# Side-chain substitutions in a minibinder against a Pseudomonas DUF3144 protein

The target was a DUF3144 domain-containing protein from an unclassified Pseudomonas: MDDDKSTPTFITPEQKAFLIEPMSRIEVVQLVQPLRSAILSIFHGAMTSLTMLALTSESPDMKDKARKSFEELRDVFAEIDQFDERLGKLLAGDPEWALDKDDTTHE

The starting binder was a 90-residue miniprotein: LEEILREILEELIELTDDPRLVKRAKRRFKYFVKNNVEDVDDGDDDDVISVVQRFISDLLAILARDPDVDFDKAFDKAEKLLKRVKRENQ

Structure prediction before any mutation:
């Protein structure tokens, strides 16, 4: 395998063959779903913690900062909703799943 | 206590027109009551207020997914609800 000199020497030929094999759509979904769930859980926890700070802090400055941080995290939800829409299209076999649209459609 | 949480639910879901978020908030209320209300000592004001704070926080996190919700107003409404609960449980 002379063409693998640019490949890291710590992987075996068997590992290389496995790595270049294309993944099925089901395998991609199975890999991505747990990551998506973890990200949503982290966002929910962060949003809940910021809300608690905004409601209970005795410092008006800290309450204001918590509200502003909450709003910044809300902006990220739009990207997660776009990802969910693309995933739904992929699972339905819709070829538009790969299209990058500037849309405000939300689930 | 459950009635307090139900009143909070009804006031906060008015902030959104998204029926998916309303349905999610109602489902969260059912699970929250089942998991958190039976352990609360009704005579302990700190336990009641802590449960209410957690519930409000959960609902606002759900409503955050609606970009049309004005969260300055949502936080102000949440503070008023919490103050009302604190007065009723002094």
């Amino acid at each position: 395998m002379d063409d693998d000199k640019s490949t890291p020497t710590f992987i075996t030929p068997e590992q290389k063959a496995f790595l270049i094999e294309p993944m099925s759509r089901i395998e991609v979904v199975q890999l991505v779903q747990p990551l998506r769930s973890a990200i949503l859980s982290i966002f929910h926890g962060a949003m809940t913690s910021l809300t608690m700070l905004a409601l209970t802090s005795e410092s008006p400055d800290m309450k204001d900062k918590a509200r502003k941080s909450f709003e910044e995290l809300r902006d990220v939800f739009a990207e997660i909703d776009q990802f969910d829409e693309r995933l739904g299209k992929l699972l339905a076999g819709d070829p538009e799943w790969a299209l990058d649209k500037d849309d405000t459609t939300h689930e | 206590l459950e009635e307090i949480l139900r009143e909070i639910l009804e006031e906060l879901i008015e902030l959104t027109d998204d029926p998916r978020l309303v349905k999610r908030a109602k489902r969260r209320f059912k699970y929250f009551v089942k998991n958190n209300v039976e352990d609360v000592d009704d005579g302990d004001d700190d336990d009641v207020i802590s449960v209410v704070q957690r519930f409000i926080s959960d609902l606002l996190a759900i409503l955050a997914r609606d970009p049309d919700v004005d969260f300055d107003k949502a936080f102000d409404k949440a503070e008023k609800l919490l103050k009302r609960v604190k007065r009723e449980n002094q």

The site was a helical surface of the target, with Thr48, Thr51, Met52, Leu55 and Thr56 along one stretch and Lys63, Arg67, Phe70, Arg74 and Phe77 along another. The binder met it with helices 3 and 4 and the loop between them.

Every structure and outcome here was computed, and none was measured. Each candidate was compared with the working design, the best up to that point, and its substitutions were kept only if it came out ahead.

## Arg20Glu

We began on binder helix 2, where Arg20 had no lasting contact with the target. Reversing its charge left predicted affinity about the same. The glutamate found no steady partner either.

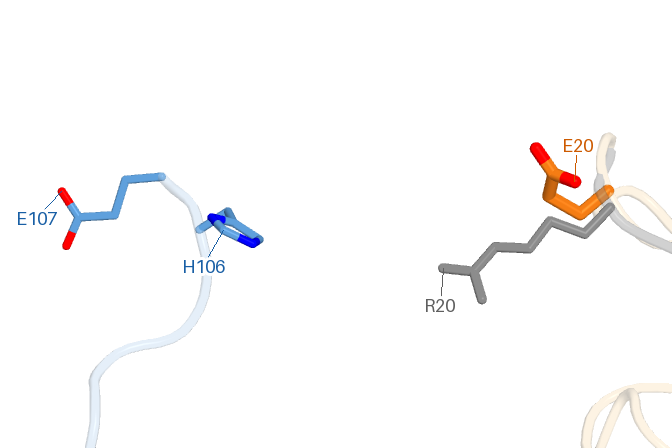
Arg20Glu with target His106 and Glu107; in close-ups the old side chain is gray, the new one orange and the target's residues blue. Each close-up shows one of several predicted models, with close polar atoms joined by dashes; some don't hold up in repeat predictions, and the text doesn't count them.

## Phe75Tyr/Leu82Tyr

On binder helix 4, Phe75 lay against target Thr51, Ala54, Arg67 and Phe70, while Leu82 grazed Leu55. With tyrosine at both positions, the candidate came out behind in the prediction, and no reliable bound arrangement emerged. Burying a hydroxyl at position 75 may have been costly, but this pair could not separate the two effects.

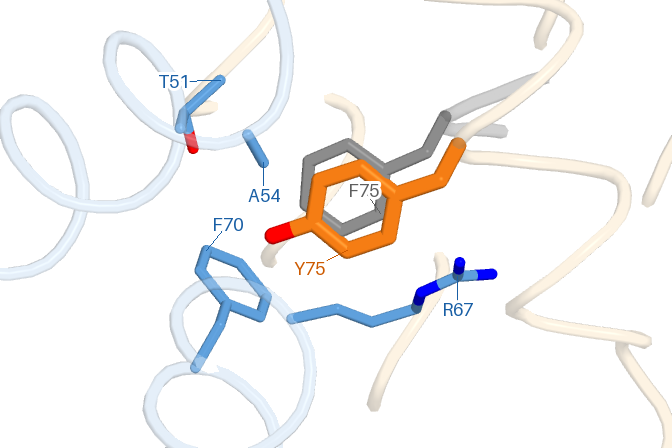
Phe75Tyr with target Thr51, Ala54, Arg67 and Phe70.

## Ala64Tyr

Ala64, near the end of binder helix 3, rested on target Phe70 and Arg74 and hydrogen-bonded to Arg74 through its backbone. The tyrosine version was expected to be a weaker binder. It could not be placed on the target with confidence, plausibly because a large ring did not fit where a methyl group had sat.

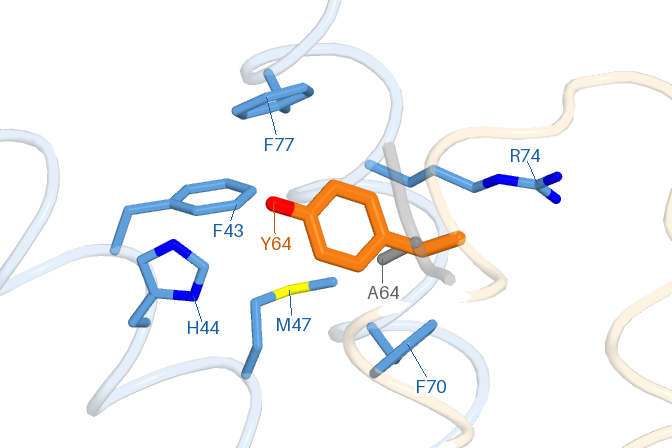
Ala64Tyr with target Phe43, His44, Met47, Phe70, Arg74 and Phe77.

## Asp68Lys

In the binder's loop, Asp68 only brushed target Arg74. Swapping it for lysine made no real difference to the prediction. The lysine held no steady contact, which suggested that the charge here mattered little.

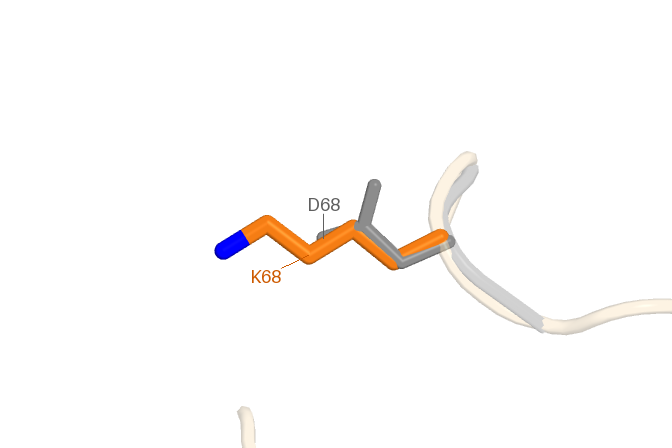
Asp68Lys, with no target residue near enough to be drawn.

## Phe71Leu

Phe71, on binder helix 4, leaned on target Phe70 and Arg74. With leucine there, predicted affinity held level. Leucine kept those partners and added Glu71. Elsewhere, binder Ala61 reached Met47, Arg65 hydrogen-bonded to His44 and Asp72 paired with Arg67, while Ala64 stopped packing against Arg74. An aromatic ring was apparently not essential here.

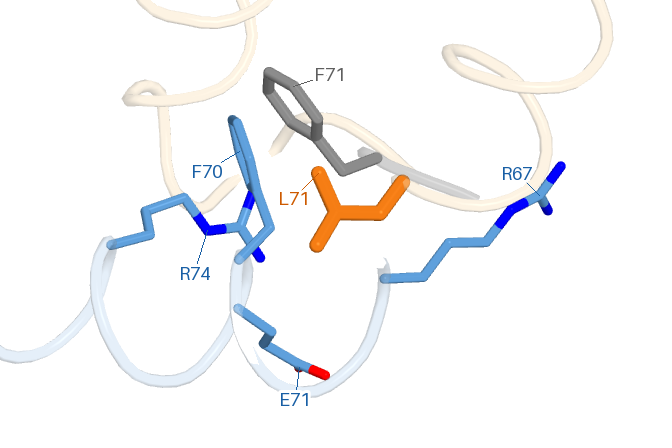
Phe71Leu with target Arg67, Phe70, Glu71 and Arg74.

## Arg20Asn

Binder Arg20, still without a regular partner on the target, next became asparagine. The candidate finished roughly even in the prediction. Asparagine also stayed unengaged, so positive, negative and neutral side chains had all fared alike.

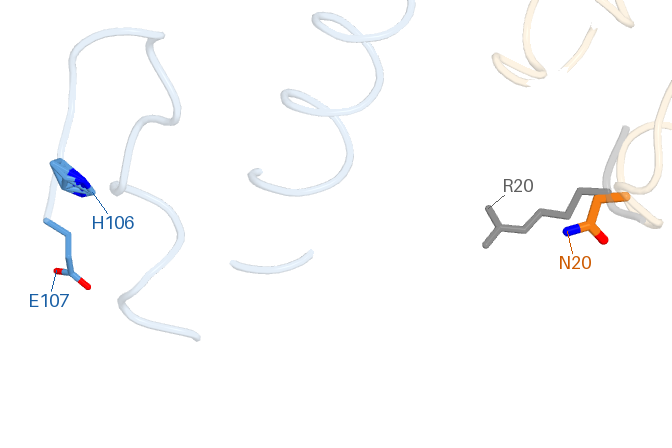
Arg20Asn with target His106 and Glu107.

## Leu60Met

Leu60, in the middle of the binding face of helix 3, pressed against target Thr51. Methionine came out ahead in the prediction, and this candidate became the working design.

Met60 still touched Thr51, and the gains appeared nearby: binder Ala61 now met target His44 and Met47, and Ala64 met Phe43. The flexible, unbranched side chain may have let the helix settle more closely.

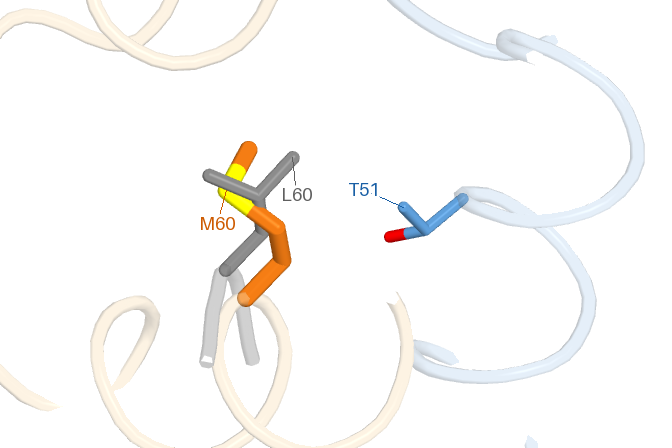
Leu60Met with target Thr51.

## Arg65Ile

In the new working design, Arg65 at the end of helix 3 touched target Phe43, formed salt bridges with Asp81 and Asp84, and sat near the like-charged Arg36. Predicted affinity was lower with isoleucine.

Ile65 lay against Phe77, the salt bridges were gone, and binder Pro67 lost its backbone hydrogen bond to Arg74. Those losses may have mattered in this setting, or a nonpolar, beta-branched residue may have suited the helix end poorly.

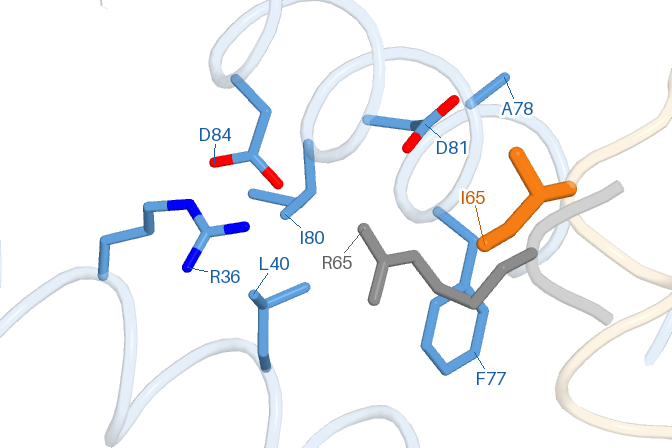
Arg65Ile with target Arg36, Phe77, Asp81 and Asp84 among the surrounding residues.

## Glu88Ala

Glu88, near the binder's C-terminus, had no stable contact with the target. Trimming it to alanine left the prediction essentially unmoved, as one might expect when neither side chain joined the interface.

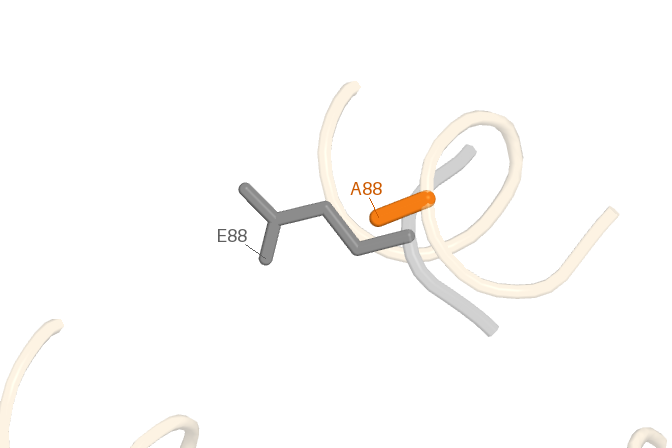
Glu88Ala, with no target residue within drawing range.

## Gln53Asn/Lys80Arg

Gln53 on binder helix 3 rested against target Met52 and Thr56, whereas Lys80 on helix 4 had no steady partner. The double substitution was expected to bind about as well as the working design.

The shorter Asn53 only skimmed Met52, Leu55 and Thr56, and Arg80 remained free. Binder Ser57 gained a hydrogen bond to the Met52 backbone and Ala78 reached Leu55, perhaps offsetting the looser fit.

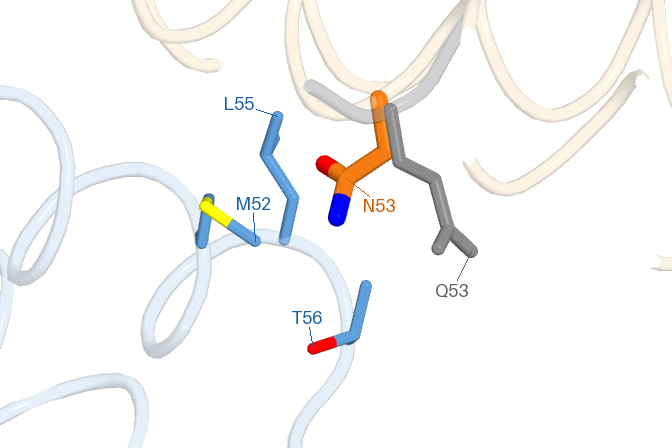
Gln53Asn with target Met52, Leu55 and Thr56.

## Val22Ile/Pro67Lys

Val22 on binder helix 2 lay outside the interface, and Pro67 in the loop hydrogen-bonded to target Arg74 through its backbone. Changing both brought no appreciable shift in predicted affinity. Ile22 stayed out of contact and Lys67 kept the bond, which evidently did not require proline.

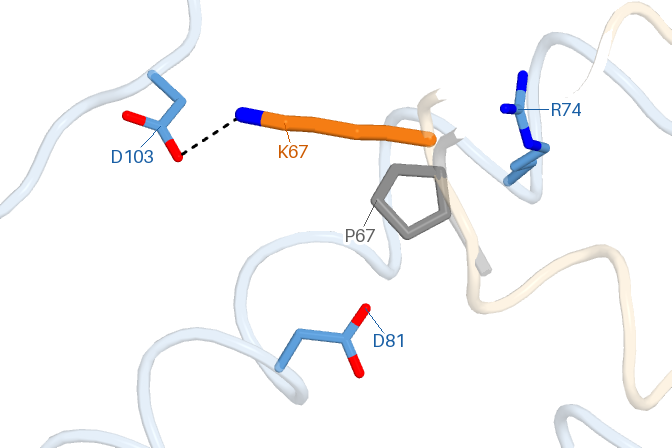
Pro67Lys with target Arg74, Asp81 and Asp103.

## Ala64Gly/Arg65Gln

Binder Ala64 was nestled against target Phe43 and Phe70, its backbone bonded to Arg74, and Arg65 paired with Asp81 and Asp84. Together, glycine and glutamine fell behind in the prediction.

Gly64 made only glancing contact with Met47, Phe70 and Arg74. Gln65 lay on Phe77 without salt bridges, and the bond from binder Pro67 to Arg74 disappeared. Glycine removes packing and tends to loosen helices, making it a plausible cause, though it was not tested alone.

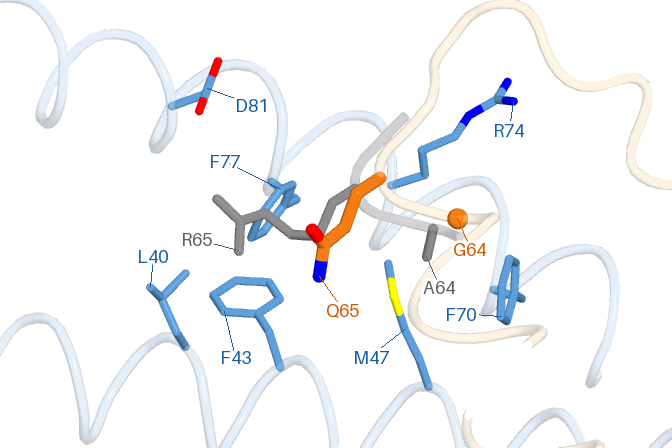
Ala64Gly/Arg65Gln with target Phe43, Met47, Phe70, Arg74, Phe77 and Asp81.

## Ser57Thr/Asp58Leu

On binder helix 3, Ser57 sat against target Thr48 and Thr51, and Asp58 hydrogen-bonded to His44. This candidate was expected to be a weaker binder.

Thr57 kept serine's partners and added Met52, but Leu58 had no lasting contact. Binder Ala61 also came away from His44 and Met47, and Gln53 from Thr56. Either the missing hydrogen bond or threonine's extra bulk could have unseated the helix.

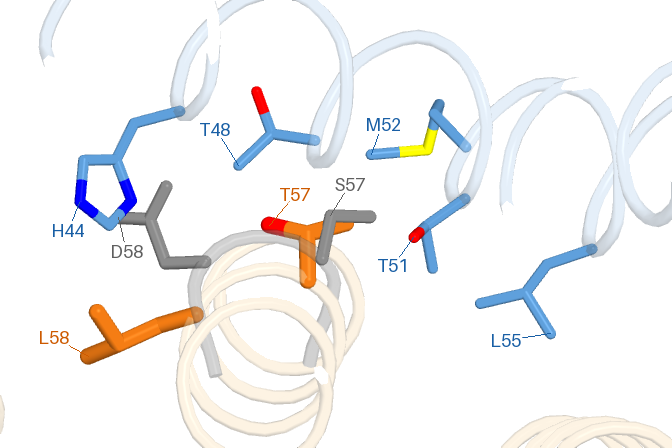
Ser57Thr/Asp58Leu with target His44, Thr48, Thr51, Met52 and Leu55.

## Ala61Tyr

Ala61 on binder helix 3 touched target His44 and Met47. Tyrosine gave a higher predicted affinity and joined Met60 in the working design.

Tyr61 spread across Phe43, His44, Met47 and Phe77 and hydrogen-bonded to the backbone of Leu40. Binder Ala64 shifted from Phe43 to Phe77 and Ala78 reached Leu55, while Gln53 left Thr56 and Pro67 lost its bond to Arg74. The likely explanation was that the ring filled available space and its hydroxyl found a partner.

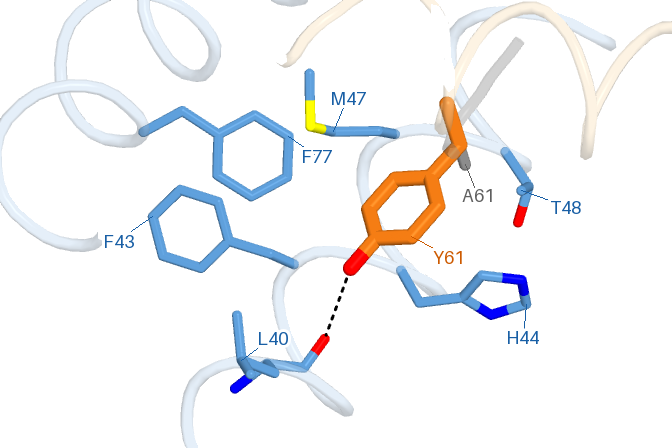
Ala61Tyr with target Leu40, Phe43, His44, Met47, Thr48 and Phe77.

## Gln53Leu

Binder Gln53 now rested only on target Met52. Leucine in its place came out neither ahead nor behind in the prediction and was not kept. It covered Met52, Leu55 and Thr56, and binder Arg54 also reached Met52. The contacts did not explain why this wider coverage brought no gain.

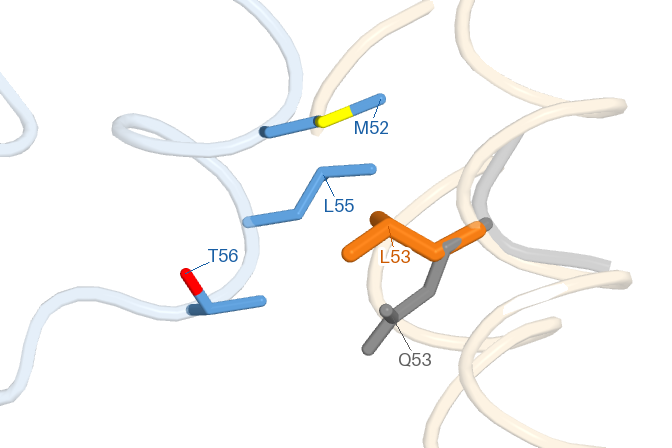
Gln53Leu with target Met52, Leu55 and Thr56.

## Leu82Tyr

Leu82 on binder helix 4 lightly touched target Leu55 and Thr56. With tyrosine there, predicted affinity was much the same.

Tyr82 packed against both and binder Arg54 reached Met52, but Gln53 left Met52 and Ala78 left Leu55, so the changes may have cancelled. This tolerance pointed to Phe75Tyr as the trouble in the earlier pair, although the working design had since changed.

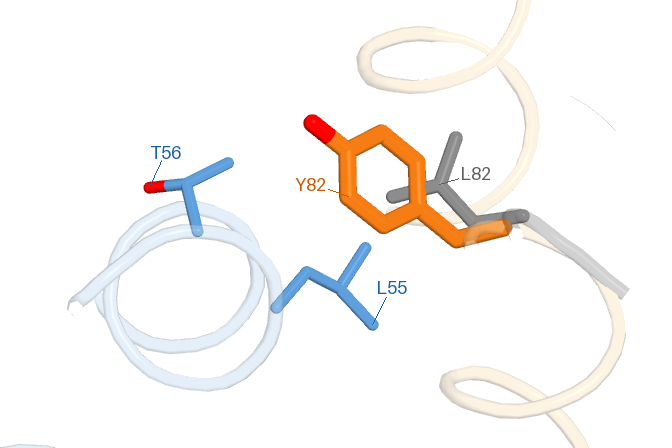
Leu82Tyr with target Leu55 and Thr56.

## Gln53Leu/Arg65Gln

This candidate altered both ends of the binding face of helix 3: Gln53, against target Met52, and Arg65, which touched Phe77 and paired with Asp81 and Asp84. It was expected to be a stronger binder and became the working design.

Leu53 again covered Met52, Leu55 and Thr56, with binder Arg54 on Met52. Gln65 kept Phe77 without the salt bridges, while Tyr61 left Phe43 and Ala64 left Phe77. Since Gln53Leu alone had changed little, the gain seemed to need Gln65, perhaps together with Leu53, though the contacts did not show why. The salt bridges were dispensable here, which made glycine the likelier culprit in Ala64Gly/Arg65Gln.

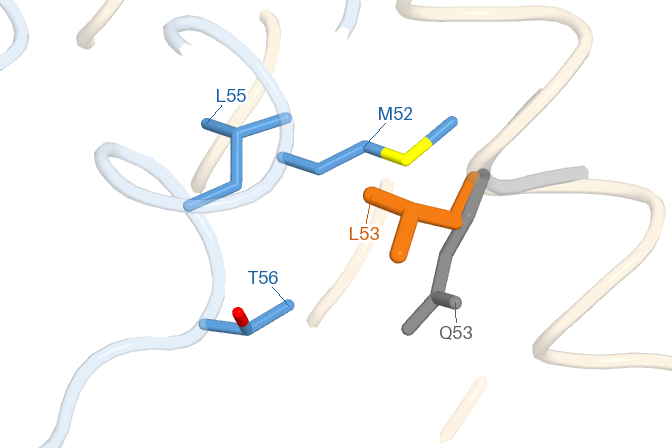
Gln53Leu with target Met52, Leu55 and Thr56.

## Leu53Trp

Binder Leu53, lying across target Met52, Leu55 and Thr56, was enlarged to tryptophan. That put the candidate behind in the prediction. Trp53 kept Met52 and Thr56 but missed Leu55, and binder Arg54 and Ser57 both lost Met52. The bulky ring probably propped this end of the helix away from the target.

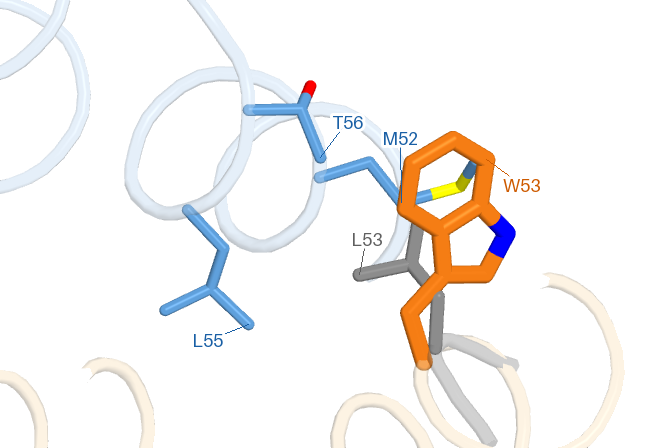
Leu53Trp with target Met52, Leu55 and Thr56.

## What this target wants from a binder

The best design carried Gln53Leu/Leu60Met/Ala61Tyr/Arg65Gln. It had a confidently modelled interface and came out far ahead of the start in the prediction.

Its sequence was: LEEILREILEELIELTDDPRLVKRAKRRFKYFVKNNVEDVDDGDDDDVISVVLRFISDLMYILAQDPDVDFDKAFDKAEKLLKRVKRENQ

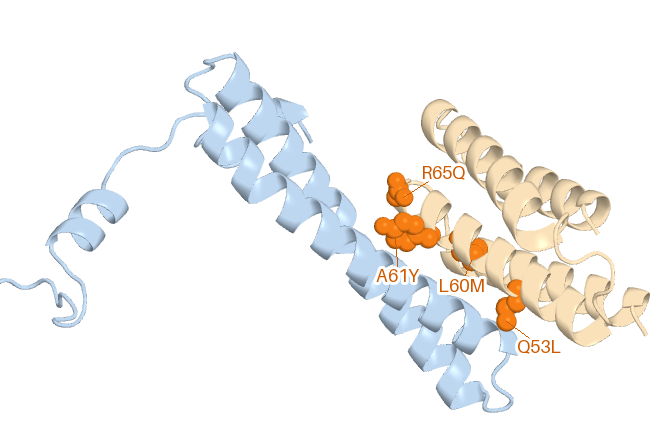
The final complex, with the target in pale blue, the binder in pale orange and the side chains that differ from the start as orange spheres.

The predictions favored a closely seated helix 3, with flexible methionine at binder position 60 over target Thr51, and tyrosine at 61, covering His44, Met47 and Phe77 and bonding to the Leu40 backbone. Leucine at 53 was favored when paired with glutamine at 65. Alanine suited position 64, beside Phe70 and Arg74. Ser57 and Asp58, the latter bonded to His44, fared better than the pair that replaced them.

On helix 4, the predictions favored keeping Phe75 against target Thr51, Ala54, Arg67 and Phe70, while position 71 accepted phenylalanine or leucine. Binder Asp76 and Glu79 paired with Arg67, Glu79 also with Lys63, and the loop backbone at 66 and 69 bonded to Arg74, though none of those residues was varied.

The predictions disfavored tryptophan at 53, tyrosine at 64 and isoleucine at 65 and, less certainly, glycine at 64 and tyrosine at 75. Substitutions away from the interface made little difference. Added bulk helped where the target seemed to leave room, and extra contacts or salt bridges did not by themselves ensure higher predicted affinity.